# Shaping a minibinder for a Nocardia peptidase inhibitor

The target is a Nocardia protein of peptidase inhibitor family I36, or possibly one domain of it. Its site consists mostly of strands, which offer backbone edges for hydrogen bonding among aromatic, aliphatic and a few charged side chains. A 77-residue minibinder meets them with its own strands, a loop and a helix. All structures and effects described here come from computation, not from experiment.

Target sequence: MRNALIYTRALTALVATTTAFAAGSGATTAPAYASPPAAFVAAKSCGFEFTYSRPSVYPPQIKGNGVAQCDAPPEEHFLTLSLEYKQGGQWVTAAYINDSGIPPGPPNSRSYEVSAACYAGTWRVSMSVTGRLQGIPFVFSDYSGTREISTSQCPSR

Starting binder: MDEKDVRRKIRAFPQGPGGKELIIIVDYIFDNRVIFDAIVIIPYDPSKSDEELARIIKEAMEEVDELFREDLRRRLQ

This is the structural model for those sequences.
């Protein structure tokens, strides 16, 4: 059973764009990369962004950071931000924070930071949000890129 | 461009355009520019727990990330 539909679009970069752009034709977007409907564009959202692409190393600490915004104030917003390390092929939580504060709308944001004792290994930052916006419940989660920390940077666990 | 310097930004739209979907827009950002994005459409199923929904989203994000890496390889060859 399909649990999600995924549509992707490549945008302007260091090389030629893959976005279809036909001069003199009726097609201004590739079918696989069609723009969202106008009603969707008017909808309100809550968002999250990791501050950095990977965990930050400040021996003897390692840190994860992110920011949140909501286009309209949600009735509820519960955020967890975690630092995780890989052990035996599984991610293990080293530290986490929970926050129930209401993120502001643009241009302001609510900032989050989680810290843990730094050890050598593979680390990432993980987040989840549950909430209610305009009466409708929502949830989403994500993780950062990984950072490999050597024994020269931080001790073995 | 180093893939490790690319960040993701996520926006969730609880109802989507049909009123029956959770819509997630994912932007991949390098040097303050969006270089790739994805729209993830998840049918809203109130019988699923928040944990199951979070797992479905996590799996979708892994798929998006793989598609991004494939696109990046094609651009930079």
């Amino acid at each position: 059973m399909r649990n999600a539909l995924i549509y992707t679009r490549a945008l302007t970069a260091l090389v030629a764009t893959t976005t279809a752009f036909a001069a003199g034709s009726g097609a201004t977007t590739a079918p696989a990369y069609a723009s969202p409907p106008a009603a969707f564009v008017a909808a309100k959202s809550c968002g999250f962004e990791f501050t950095y692409s990977r965990p930050s190393v400040y021996p003897p600490q390692i840190k994860g950071n992110g920011v949140a915004q909501c286009d309209a104030p949600p009735e509820e917003h519960f955020l967890t931000l975690s630092l995780e390390y890989k052990q035996g092929g599984q991610w293990v939580t080293a530290a986490y924070i929970n926050d129930s504060g209401i993120p502001p709308g643009p241009p302001n944001s609510r900032s989050y930071e989680v810290s843990a004792a730094c050890y050598a290994g593979t680390w990432r930052v993980s987040m989840s949000v549950t909430g209610r916006l305009q009466g409708i419940p929502f949830v989403f989660s994500d993780y950062s890129g990984t950072r490999e920390i050597s024994t020269s940077q931080c001790p073995s666990r | 461009m180093d893939e490790k310097d690319v960040r993701r930004k996520i926006r969730a739209f609880p109802q989507g355009p049909g009123g029956k979907e959770l819509i997630i827009i994912v932007d991949y950002i390098f040097d303050n520019r969006v270089i790739f994005d994805a729209i993830v459409i998840i049918p809203y199923d109130p019988s699923k727990s928040d944990e199951e929904l979070a797992r479905i989203i996590k799996e979708a994000m892994e798929e998006v990330d793989e598609l991004f890496r494939e696109d990046l390889r094609r651009r930079l060859q």

The binder's first strand pairs with target Cys46 and Phe48, its third strand runs along target Leu5 to Leu11, and its helix crosses target Val139 to Tyr143. Each mutant is made from and compared with the reference, the best design so far, which is initially the starting binder.

## The first strand and its neighbours

What happens with P14D, which puts an acid in the loop after the binder's first strand?

Result: the replacement is expected to hurt and is not kept. Binder Pro14 rests against target Leu133, Ile136 and Phe138, whereas Asp14 leaves that patch and only grazes target Ala43, Lys44 and Ser45. Binder Phe13 gains contact with target Cys46 and Gly47, but binder Arg7 loses target Tyr52 and Ser53. A carboxylate is costly to bury, so it probably suits the hydrophobic patch less than proline does.

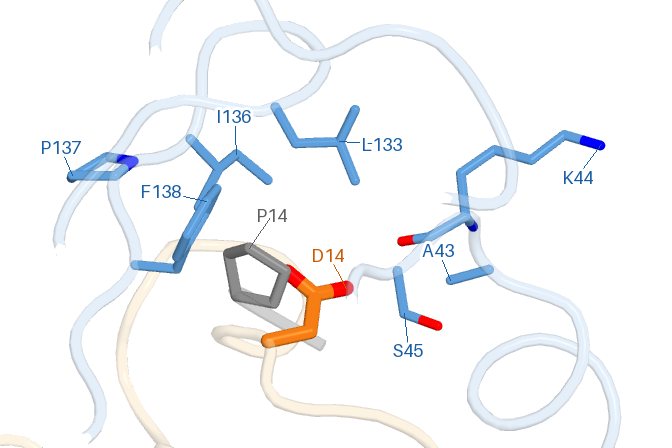
P14D near target Ala43 to Ser45, Leu133, Ile136 and Phe138, with the old side chain gray, the new one orange and target residues blue. Throughout, dashed lines are the polar contacts of just the one model drawn; a bond that most other predictions lack is treated as absent in the text.

How does I23F, an aromatic ring on the binder's second strand, fare?

Result: this mutant is a poorer predicted binder, so the isoleucine stays. Binder Ile23 touches target Phe40, but Phe23 finds no lasting partner, and binder Gln15 loses target Ile136. Aromatic rings can pair well, yet the space here may fit only a more compact side chain.

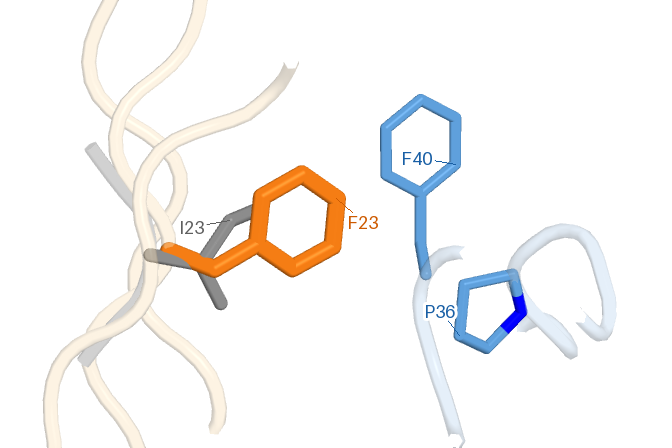
I23F with target Pro36 and Phe40.

What if I10M on the first strand and D37E on the third lengthen two side chains together?

Result: the pair is predicted to be neutral, and the reference stands. Binder Met10 keeps the backbone hydrogen bond to target Phe48 and the contacts with Phe140 and Asp142, adding Ser141. Binder Glu37 preserves the backbone bond and salt bridge to target Arg9. Each seems to do much the same job as its predecessor.

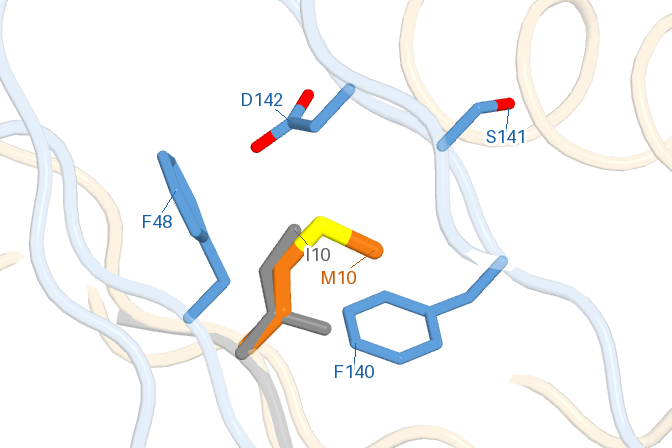
I10M with target Phe48, Phe140, Ser141 and Asp142.

What follows from placing isoleucine in both the first strand and the loop, with R8I and P14I?

Result: a large predicted loss, and neither is retained. Binder Arg8 forms a salt bridge with target Asp142 and a hydrogen bond to the backbone of target Tyr143, which an isoleucine side chain cannot do. Removing Pro14 may also loosen the binder's loop. However, the mutant cannot be placed reliably on the target, so its contacts are unknown, and neither replacement can be blamed alone.

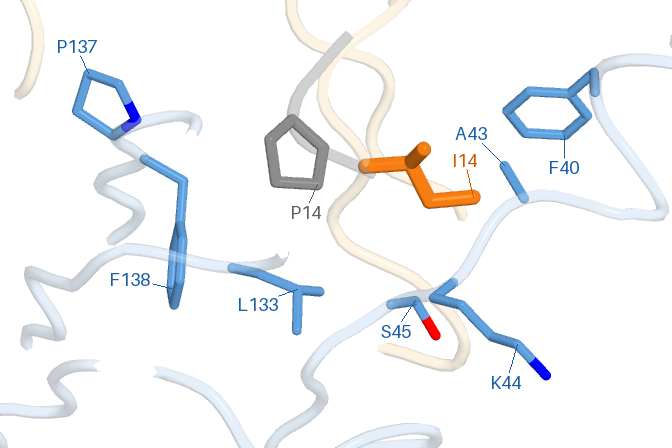
P14I, with the mutant laid onto the earlier design's pose, near target Phe40, Ala43 to Ser45, Leu133, Pro137 and Phe138.

What does A12T do in the first strand?

Result: it is predicted to be damaging and is set aside. Binder Thr12 keeps alanine's backbone bond to target Cys46 and its contact with Phe140, and also reaches target Phe138. The contacts do not explain the loss, though a branched, polar side chain may sit awkwardly beside these rings.

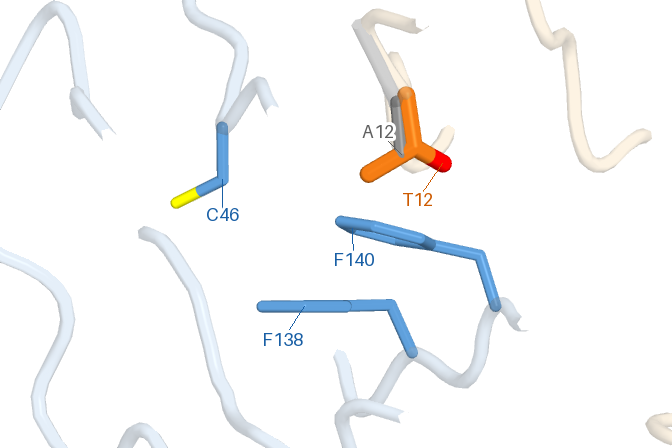
A12T with target Cys46, Phe138 and Phe140.

And F13M, which trades the neighbouring ring for a flexible chain?

Result: predicted binding hardly changes, and the reference keeps phenylalanine. Binder Met13 still lies against target Phe40, Ala43 and Ser45, though no longer Lys44. A sizeable nonpolar side chain appears sufficient here, aromatic or not.

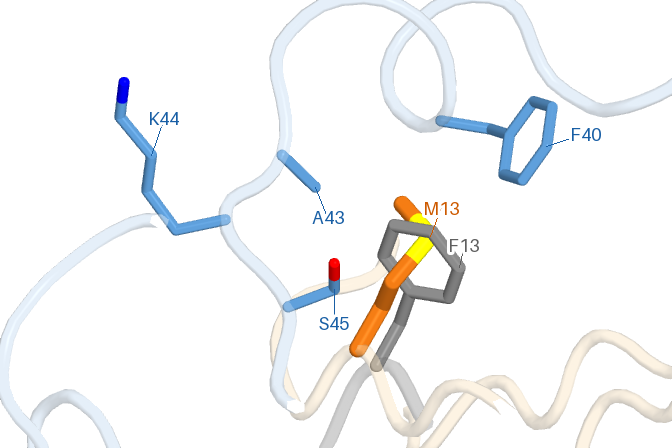
F13M with target Phe40, Ala43, Lys44 and Ser45.

How does the loop respond to the shorter polar side chain of Q15T?

Result: the replacement is predicted to be tolerated but is not adopted. Binder Gln15 leans on target Ile136, which Thr15 merely brushes. That contact apparently contributes little.

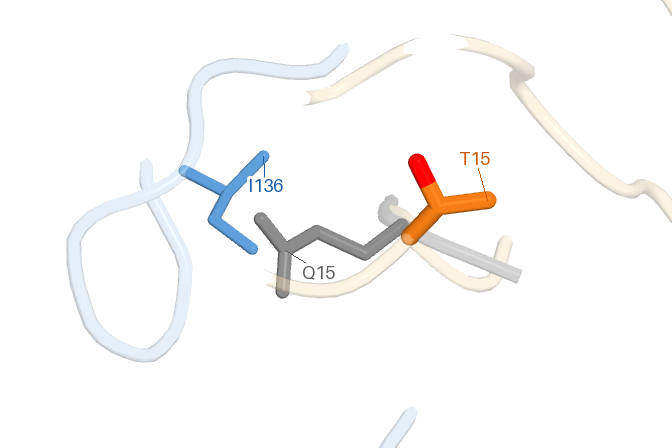
Q15T with target Ile136.

## The helix and the adjoining strands

What comes of L53H, near the start of the binder's helix?

Result: a predicted gain, and this mutant becomes the reference. Binder His53 touches target Val139 just as leucine does. Elsewhere, binder Ile10 settles against target Phe48 and binder Met1 and Ile35 reach target Leu14, while binder Arg7 loses target Tyr52 and Ser53. Binder Lys4 also no longer sits near the like charge of target Arg54. A small shift in seating could be responsible, since the local contact offers no explanation.

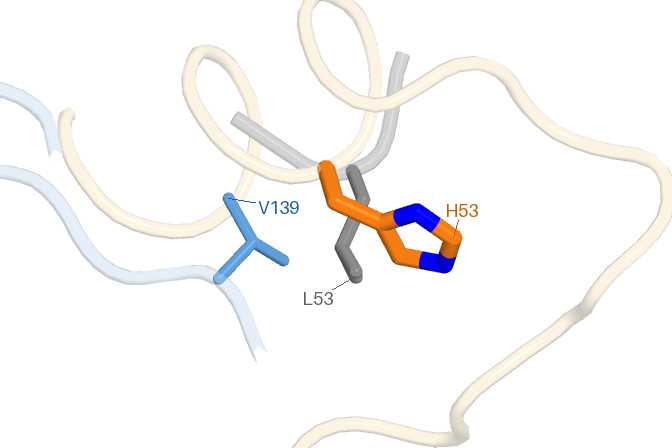
L53H with target Val139.

With His53 in place, what does D71F do farther along the helix?

Result: no clear predicted change, so the aspartate remains. Binder Phe71 makes fuller contact with target Ala10 than Asp71 does, but the contacts with target Leu14 disappear, as does that between binder Ala38 and target Thr8. These changes may offset one another.

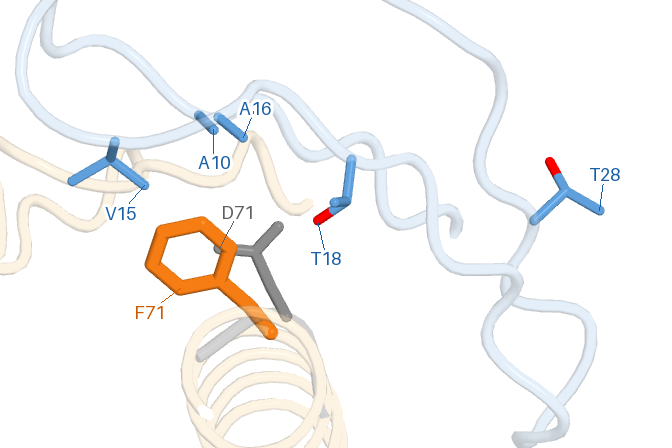
D71F with target Ala10, Val15, Ala16, Thr18 and Thr28.

What about trimming the third strand with I41A while reversing a helix charge with R55E?

Result: the mutant is a comparable predicted binder and is not carried forward. Binder Ala41 loses isoleucine's contact with target Tyr7 but keeps the backbone bond to target Leu5. Binder position 55 has no persistent partner with either charge. Backbone pairing may matter more than side-chain size at position 41.

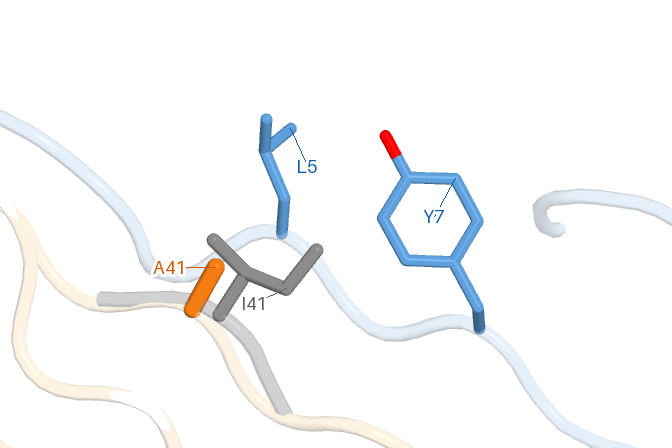
I41A with target Leu5 and Tyr7.

What is the effect of E62D, which shortens an acid on the helix by one carbon?

Result: the mutant is a poorer predicted binder and is dropped. In the reference, binder Glu62 lies against target Tyr143 and shares a hydrogen bond with it through backbone. Asp62 scarcely reaches that residue, and the contacts with target Leu14 also go. Since the charge is unchanged, shorter reach or aspartate's weaker preference for helices is the likelier cause.

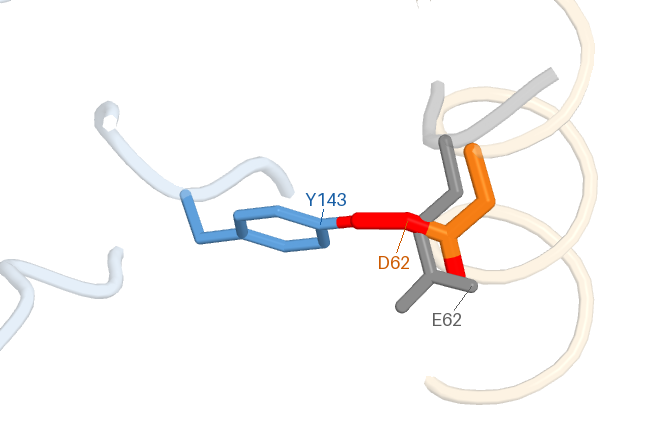
E62D with target Tyr143.

How does the third strand take F36R, a charge in place of a ring?

Result: it is predicted to be tolerated, without displacing the reference. Binder Phe36 covers target Thr8 and Arg9, whereas Arg36 has no stable contact. The backbone bond from binder Ile35 to target Leu11 is lost too, and binder Lys58 comes near the like charge of target Arg124. Why this costs so little is not evident from the contacts.

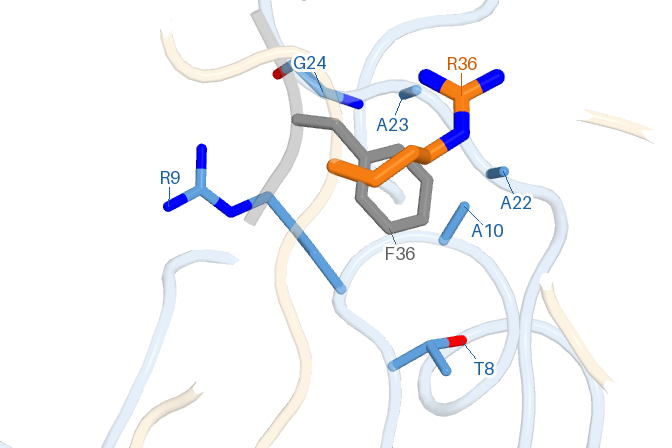
F36R with target Thr8 to Ala10 and Ala22 to Gly24.

What happens when I23W on the second strand accompanies L72P in the helix?

Result: the pair is expected to hurt badly and is discarded. The binder adopts a different pose, in which Trp23 lacks isoleucine's contact with target Phe40 and Pro72 lacks leucine's faint touch on target Leu14. Tryptophan may be too bulky, as phenylalanine seems to be, and proline tends to break helices, but their effects cannot be separated.

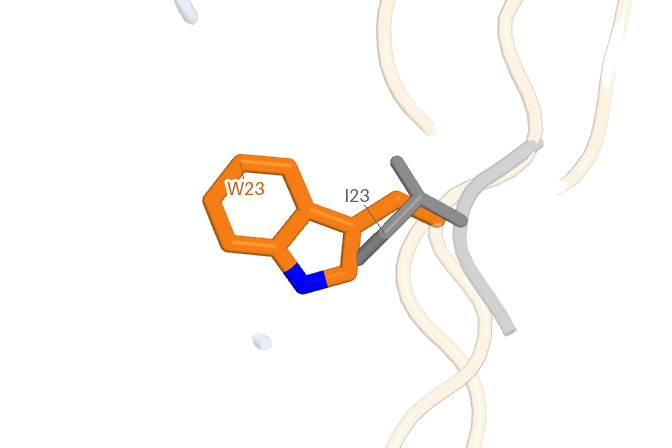
I23W, with the old binder laid onto the new pose and no target residue near enough to draw.

## The loop, the helix tip and the first strand

What does Q15V, a branched nonpolar residue in the loop, bring?

Result: it is expected to help, and it joins L53H in the reference. Where binder Gln15 touches target Ile136, Val15 sits against target Pro137 and forms a main-chain hydrogen bond with it, although binder Pro14 loses target Phe138. Threonine has a similar shape and gives no gain in the earlier background, so valine's nonpolar character may be what helps position the loop.

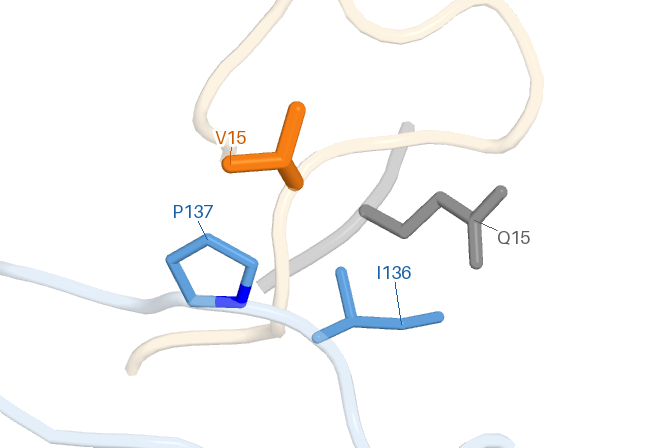
Q15V with target Ile136 and Pro137.

And R75Y, at the far end of the helix?

Result: neither a predicted gain nor a loss, and the arginine stays. Binder Arg75 donates a hydrogen bond to the backbone of target Leu11, while Tyr75 makes no regular contact. Binder Met61 gains contact with target Tyr143, perhaps compensating, though binder Phe36 also parts from target Thr8 and Arg9.

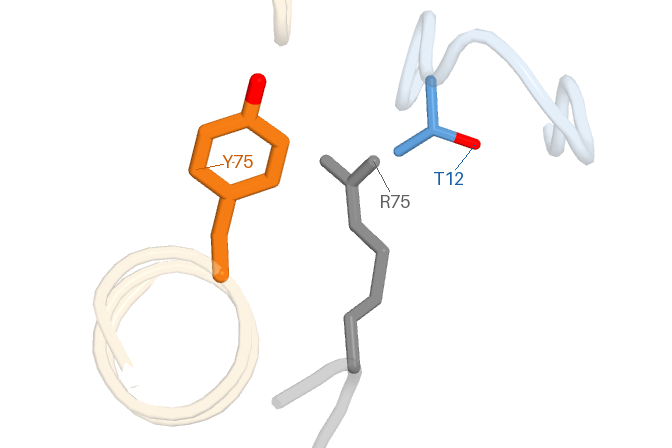
R75Y near target Thr12, with the old binder laid onto the new pose.

What do two conservative replacements, R8K and I10L, do together on the first strand?

Result: this mutant is a better predicted binder and becomes the reference. Binder Lys8 retains arginine's salt bridge to target Asp142 and hydrogen bond to the Tyr143 backbone. It also nestles against target Asp142 and Phe50 and pairs backbones with the latter. Binder Leu10 keeps the backbone bond to target Phe48 and the contacts with Phe140 and Asp142, but leans on Phe50 instead of Phe48. New hydrogen bonds link binder Lys4 to target Arg54 and binder Asp65 to target Tyr143. The longer strand pairing plausibly explains the gain, though neither replacement can be credited alone.

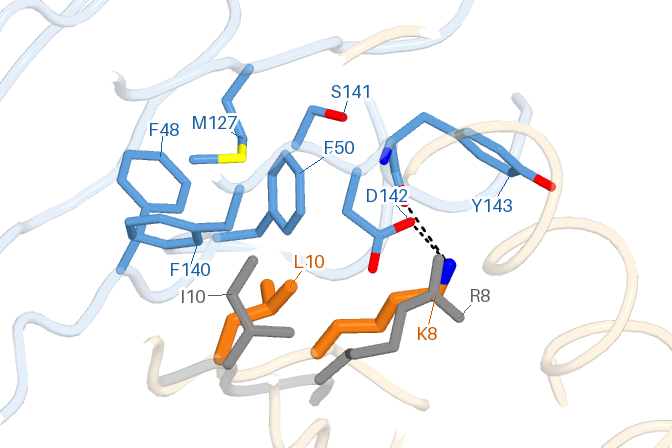
R8K and I10L with target Phe48, Phe50, Met127 and Phe140 to Tyr143.

## The whole interface

The best design carries R8K, I10L, Q15V and L53H. It is a far better predicted binder than the start, and its interface is modelled with confidence.

Final binder: MDEKDVRKKLRAFPVGPGGKELIIIVDYIFDNRVIFDAIVIIPYDPSKSDEEHARIIKEAMEEVDELFREDLRRRLQ

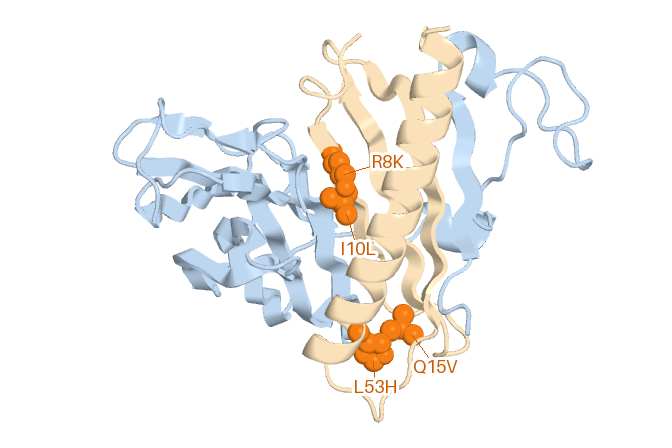
The final complex, with the target pale blue, the binder pale orange and the side chains changed from the start as orange spheres.

So what does this target want? The predictions favor backbone pairing along two edges: binder positions 8, 10 and 12 against target Phe50, Phe48 and Cys46, and binder positions 35, 37, 39 and 41 against the target strand from Leu11 to Leu5. On the binder's first strand, they favor lysine at 8, facing target Asp142, together with leucine at 10, a small alanine at 12 and a sizeable nonpolar residue at 13. The third strand seems more forgiving of side-chain changes, with either acid at 37 meeting target Arg9.

Around these edges, the predictions favor binder Pro14 and Val15 against the target's Leu133, Ile136 and Pro137, and a compact binder Ile23 beside target Phe40. On the helix they prefer histidine at 53 and the reach of glutamate at 62 toward target Tyr143. They argue against aspartate at binder positions 14 or 62, threonine at 12 and large rings at 23. With less certainty, because these replacements come only in pairs, they also discourage removing the positive charge at 8 or putting proline into the helix.